Editing a minibinder against a Cellulomonas DUF1540 protein

The target was a DUF1540 domain-containing protein from Cellulomonas.

Target sequence: MSTLMDMPAVAECSVAGCSYNDHSHCHAAAVNIGGATGDAQCTTFFPLGTKGGLDKVITHVGACQRAECVHNTSLECTAESIRVGAGHEEADCLTFSPR

Starting binder sequence: HNATAELLLKQLEKMTDPAEGRTLLYNVMEYLKEEKELSGGEKEIDIELLEEEMKKFIKEAFGGKLSKKERRKKIREFKKKLRKYIFNQ

All structures and binding effects described here were computed, and none were measured.

The first design combined Q11->L and E20->Q. Binder Q11, on helix 1, had hydrogen-bonded to target Y20 and touched F46, while binder E20, on helix 2, had touched target N32 and hydrogen-bonded to T43. With these edits, predicted affinity was about the same, so the start remained the parent sequence, the best so far. The leucine rested on target T44 and F46, and the glutamine stayed against N32. Both hydrogen bonds disappeared, so either they contributed little or the new packing compensated.

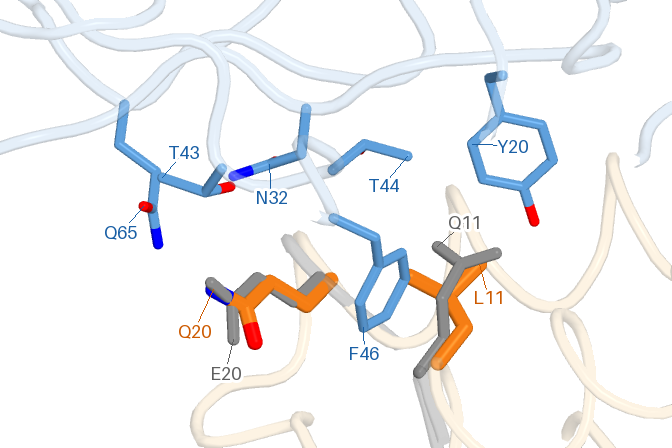
Q11->L and E20->Q near target Y20, N32, T43 and F46, with old side chains gray, new ones orange and target residues blue. Here and below, any dashes link polar atoms that lie close in one sampled model; the text follows the consensus of the predictions, so the two can differ.

Next came N27->W and E30->F on helix 2. Binder N27 had hydrogen-bonded to the backbone of target A29 and A30, and binder E30 had leaned on A29. The target was predicted to be held more weakly. The tryptophan reached target Y20, A28, A29 and G53, and the phenylalanine met A29, L54 and V57. This wider contact probably failed to repay the lost backbone hydrogen bonds, which a small amide is well suited to make.

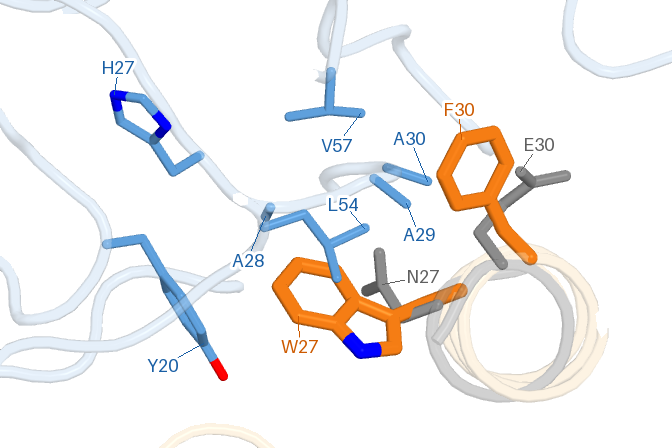
N27->W and E30->F beside target Y20, A29, A30 and L54.

The third design joined N27->W to L7->N and E20->S. Binder L7 had lain against target S19, Y20 and G52, while E20 and N27 had bonded to target T43 and the A29–A30 backbone, respectively. The computed consequence for complex formation was a large loss. No reliable binding arrangement emerged, so new contacts could not be read. Giving up hydrophobic packing and hydrogen bonds together may have loosened both helices.

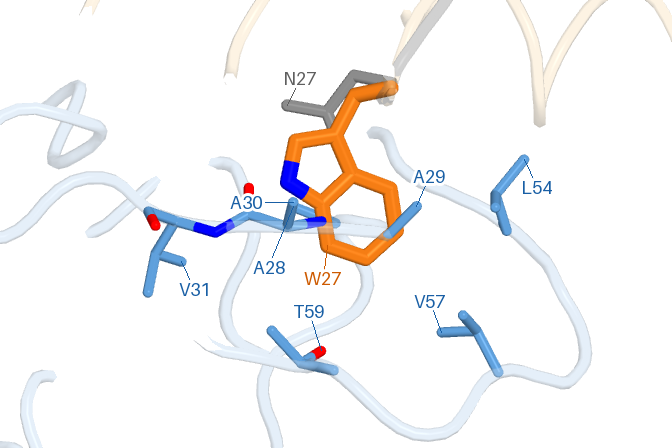
N27->W, overlaid on the parent's pose, near target A29, A30 and L54.

Another design carried L7->K, K10->Y, E20->K and N27->S. It revisited those three sites and added binder K10, which had rested on target F46 and L48. Set against the parent sequence, its predicted binding was far inferior, and its position on the target was uncertain. Burying a charge in place of L7 could have been costly, as could reversing the charge at binder position 20.

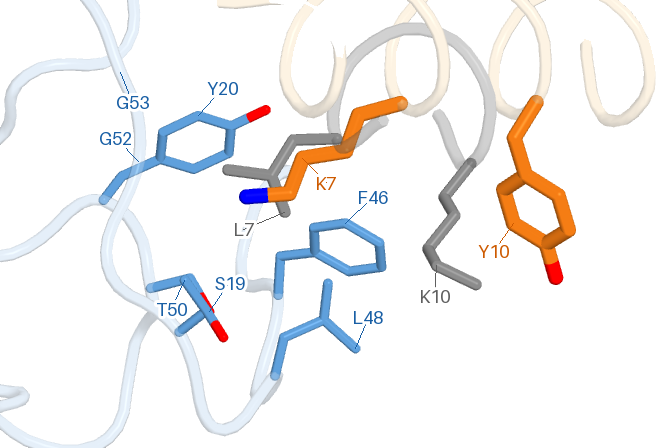
L7->K and K10->Y near target Y20, F46 and L48.

T23->S, Y26->I and E34->W all fell on helix 2. Binder T23 had touched target A30, V31 and N32, and binder E34 had touched target L54. Binder Y26 had covered target M1, L4, A30 and G62 and bonded to the S2 backbone. Modelled affinity was essentially preserved, and the edits were not kept. The serine bonded to the target's V31 backbone, the isoleucine found a nonpolar patch including L4, M7 and A30, and the tryptophan stayed on L54. These gains may have offset the loss of hydrogen bonds to target S2 and Y20.

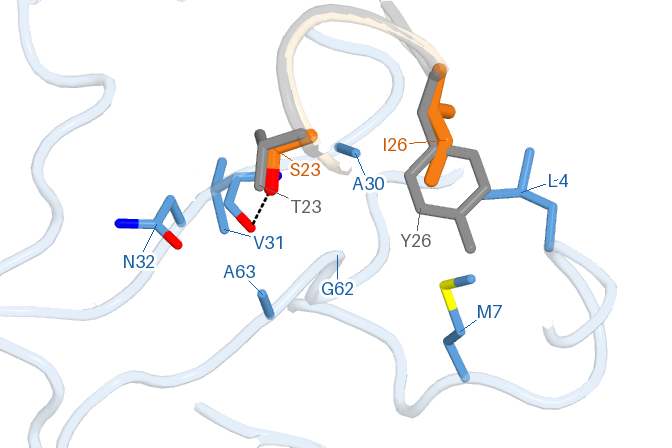
Y26->I and T23->S among target L4, M7, A30 and V31.

On helix 1, L8->W was paired with K10->Y. Binder L8 had only grazed target Y20, whereas K10 had lain along target F46 and L48. The prediction was a weaker hold on the target. Both new rings kept the old partners, although binder K14 lost its hydrogen bond to the target's T43 backbone. The contacts did not clearly explain the decline.

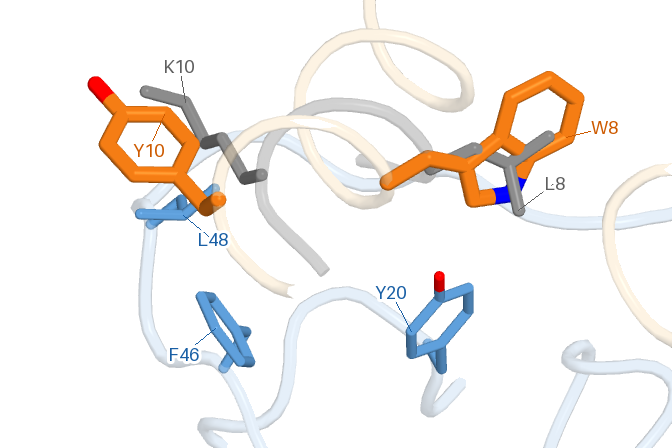
K10->Y and L8->W with target Y20, F46 and L48.

The seventh design introduced A19->Y and T23->V on helix 2. Binder A19 had touched target Q65, and T23 had sat against target A30, V31 and N32. The predicted effect on complex formation was a gain, and this became the parent sequence. The tyrosine extended to target L75, the valine added G62, and binder R22 bonded to the G62 backbone. Valine replaces threonine's hydroxyl with a methyl at nearly the same size, which plausibly suited this site, but either edit could have supplied the benefit.

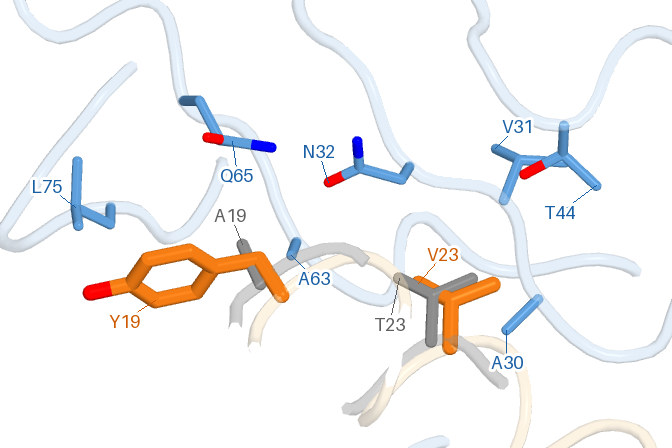
T23->V and A19->Y against target A30, V31, Q65 and L75.

Q11->N, E20->N, V23->M and Y26->F followed. Binder Q11 and E20 had hydrogen-bonded to target Y20 and T43, respectively, while V23 and Y26 had shared target A30 and G62. Compared with the new parent sequence, computed binding was far poorer, with no dependable model of the complex. The shorter polar side chains may have fallen short of their partners, or methionine may have crowded the valine's site.

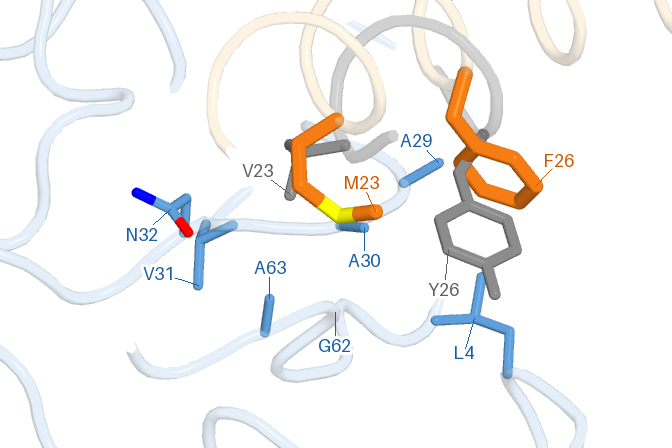
V23->M and Y26->F near target L4, A30 and G62.

The next edits were T4->H, L7->T and Y26->S. Binder T4 had bonded to the backbone of target G53, L7 had nestled among target S19, Y20, L48 and G52, and Y26 had covered the patch around target L4. This variant was expected to hold the target far more weakly and could not be placed with confidence. Shrinking two large side chains to small polar ones probably removed useful hydrophobic surface, though the histidine may also have mattered.

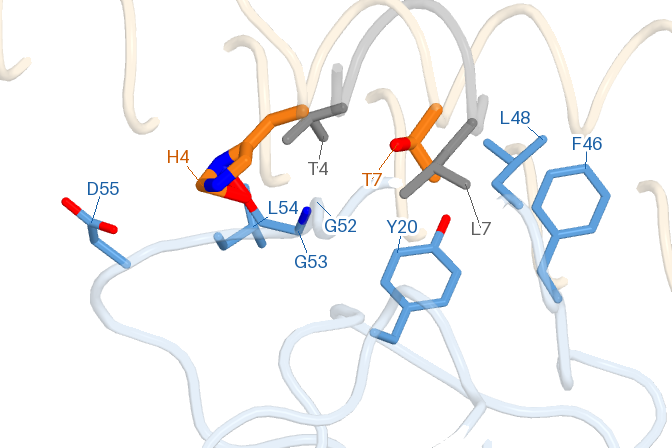
L7->T and T4->H beside target Y20, L48, G52 and G53.

The tenth design made K10->Q, D17->R and E20->D. Binder K10 had touched target F46 and L48, the binder's loop residue D17 had bonded to target Q65, and E20 to target T43. For complex formation, the modelled result was a loss. The glutamine kept only L48, the arginine touched Q65 without bonding, and the aspartate bonded to target N32 instead of T43. Reduced reach at binder positions 10 and 20 was one plausible cause.

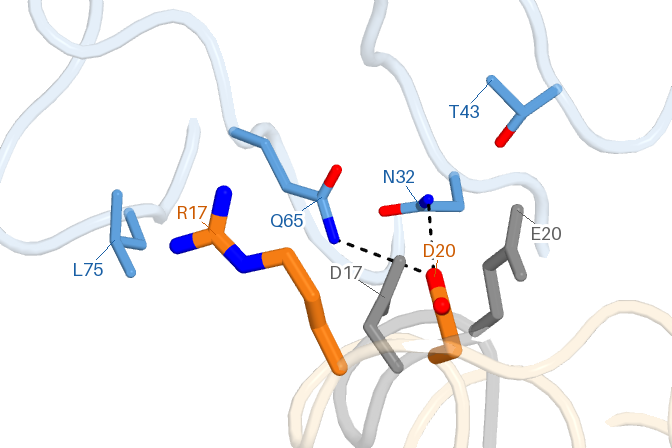
E20->D and D17->R with target N32, T43 and Q65.

A3->P, D17->S and L38->K came together. Binder A3 had brushed target K51 and G52, D17 had bonded to target Q65, and L38 had made no lasting contact. Predicted binding proved superior, making this the parent sequence. The proline settled against K51 and G52, the serine nearly let go of Q65, and the lysine stayed off the interface. Binder E34 gained a bond to the target's K56 backbone, despite nearing negatively charged D55. Proline is often comfortable in a helix's first turn, and its packing may have helped, though it was not tested alone.

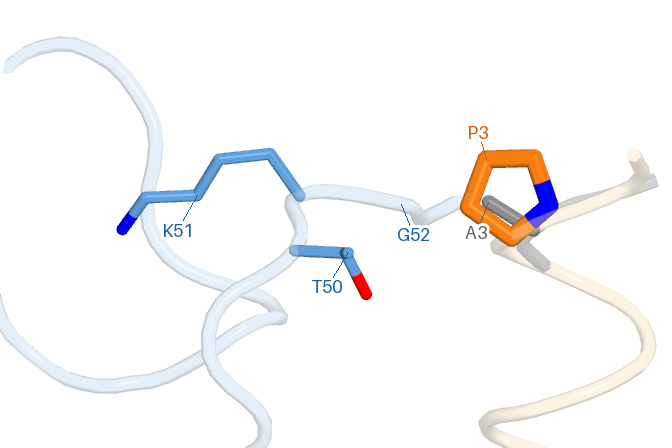
A3->P next to target T50, K51 and G52.

Helix 2 then received E20->A, R22->K, V23->L and E34->R. On the target, E20 had engaged N32 and T43, R22 the G62 backbone, V23 the site around V31, and E34 the L54–K56 stretch. With these edits, predicted affinity fell sharply. The alanine lost contact and the lysine merely skimmed target M1, while the leucine kept valine's partners and the arginine retained L54 and K56. Lost polar contacts or crowding by leucine could have been responsible.

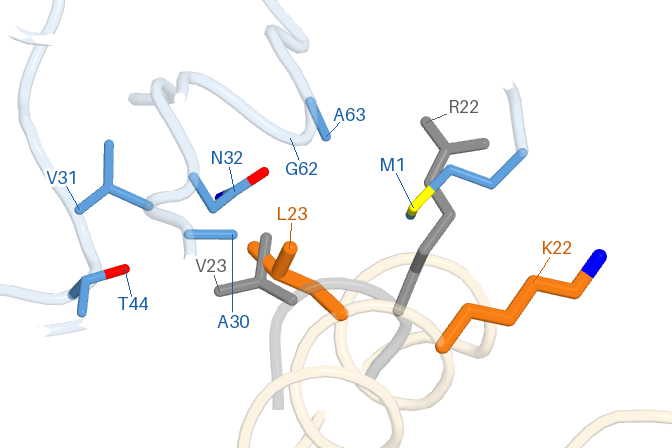
V23->L and R22->K near target M1, V31, N32 and G62.

K14->W and V23->Y put an aromatic ring on each interface helix. Binder K14 had rested on target F46, and V23 on target A30, V31, N32 and G62. The expected hold on the target was far weaker, and no trustworthy bound structure was obtained. Tyrosine was probably too bulky for a site that had accepted serine, threonine and valine, although the tryptophan could not be excluded as a cause.

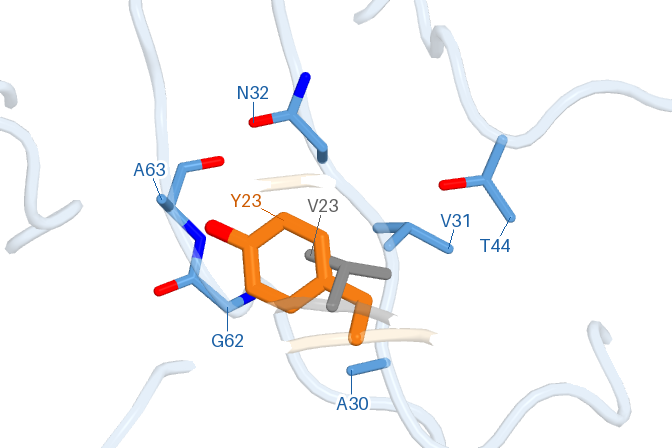
V23->Y amid target A30, V31, N32 and G62.

The fourteenth design paired E20->S with V23->I. Both original binder residues had touched target N32, with the glutamate also bonding to T43. The predicted consequence was a large loss in complex formation. The isoleucine kept valine's partners, but the serine made no sustained contact, and binder P3 left target K51 and G52. Losing glutamate's reach, or adding even one carbon at position 23, may have shifted the binder.

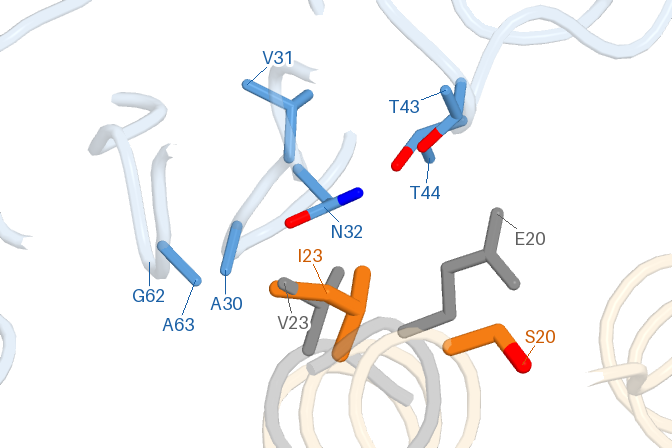
V23->I and E20->S beside target V31, N32 and T43.

Another design combined K10->R, S17->T, Y19->E and R22->Y. On the target, K10 had touched F46 and L48, S17 had grazed Q65, Y19 had covered Q65 and L75, and R22 had bonded to G62. Its computed binding was hard to distinguish from that of the parent sequence, which was retained. Arginine and threonine kept the old contacts, glutamate met target A63 and L75, and tyrosine only brushed target M1. The hydrogen bonds from binder positions 20 and 22 vanished while K14 regained one, suggesting that neither was indispensable.

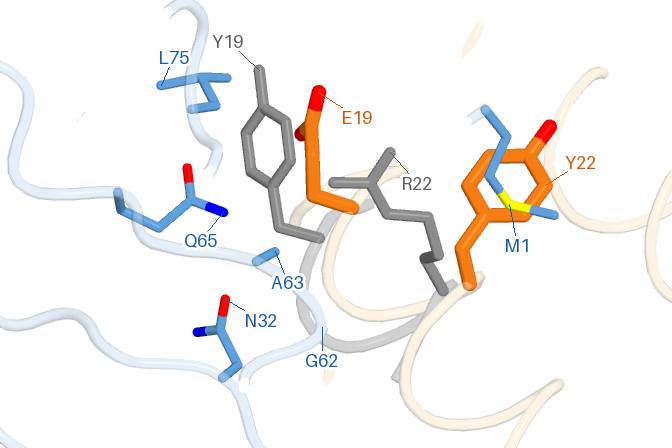
Y19->E and R22->Y near target M1, A63, Q65 and L75.

Q11->E was made alongside L25->V, E44->K and F87->Y. Binder Q11 had bonded to target Y20 and touched F46. The others, in helix 2, a loop and helix 4, had lacked persistent target contacts. Predicted affinity climbed, and this design became the parent sequence. The glutamate kept glutamine's contacts and also pressed against Y20. A carboxylate is a strong acceptor for a tyrosine hydroxyl, which might explain the gain, but the other edits, still off the interface, could have acted through the fold.

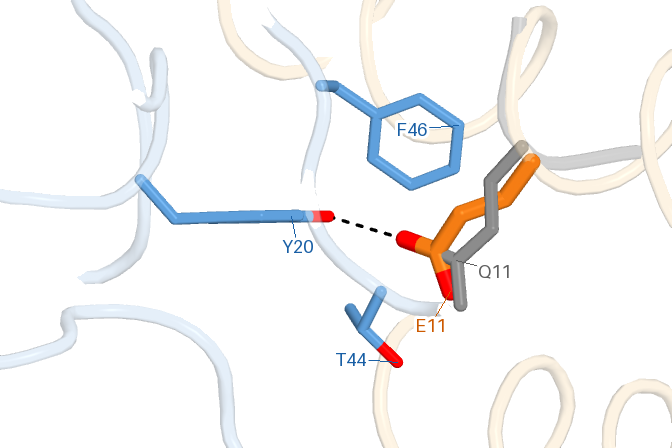
Q11->E with target Y20, T44 and F46.

The next design carried L8->N and E30->P. Binder L8 had skimmed target Y20, and E30 had lain against target A29, L54 and V57. The target was predicted to be held much more weakly. The asparagine remained peripheral, the proline kept only L54, and contacts were also lost at binder P3, E20 and Y31. Proline lacks the backbone hydrogen needed within a helix, so it probably distorted helix 2.

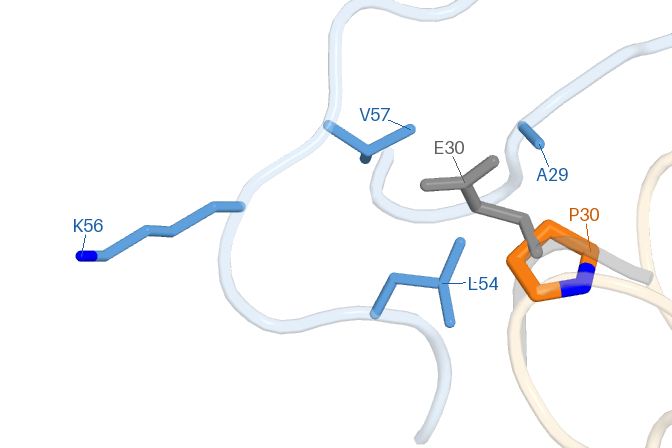
E30->P facing target A29, L54 and V57.

The best design overall was the sixteenth, predicted to bind far better than the start through a confidently modelled interface. It carried A3->P, Q11->E, D17->S, A19->Y, T23->V, L25->V, L38->K, E44->K and F87->Y.

Final binder sequence: HNPTAELLLKELEKMTSPYEGRVLVYNVMEYLKEEKEKSGGEKKIDIELLEEEMKKFIKEAFGGKLSKKERRKKIREFKKKLRKYIYNQ

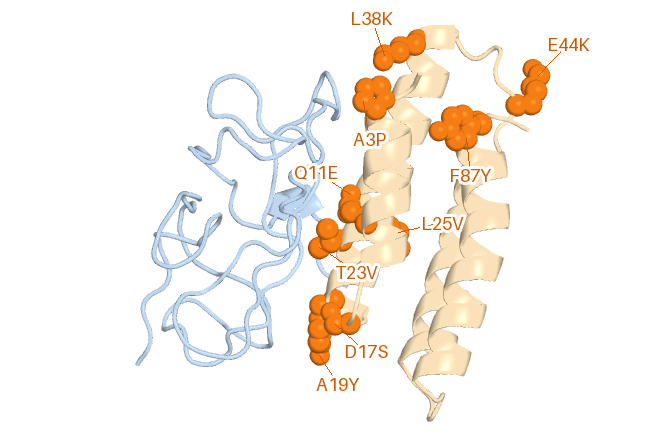
The final complex, with the target pale blue, the binder pale orange and side chains that differ from the start as orange spheres.

The predictions favored two binder helices laid across the target's loops. On helix 1, they favored P3 and T4 against target K51–G53, a hydrophobic L7 beside target Y20, long side chains at binder positions 10 and 14 over target F46, and glutamate at binder position 11 to accept a hydrogen bond from Y20. On helix 2, they favored the reach of glutamate or glutamine at position 20, a compact residue such as valine at 23, and asparagine at 27 to bond with the target's A29–A30 backbone. Binder Y19 on target L75, a sizeable hydrophobic side chain at binder position 26, and binder E30, Y31 and E34 around target L54 completed the surface, with some latitude at 19 and 34.

The predictions disfavored designs with polar replacements for binder L7, shorter side chains at 20, anything larger than valine at 23, replacements for N27, or proline within helix 2. Because every design changed several residues, these preferences remained inferences from combined edits.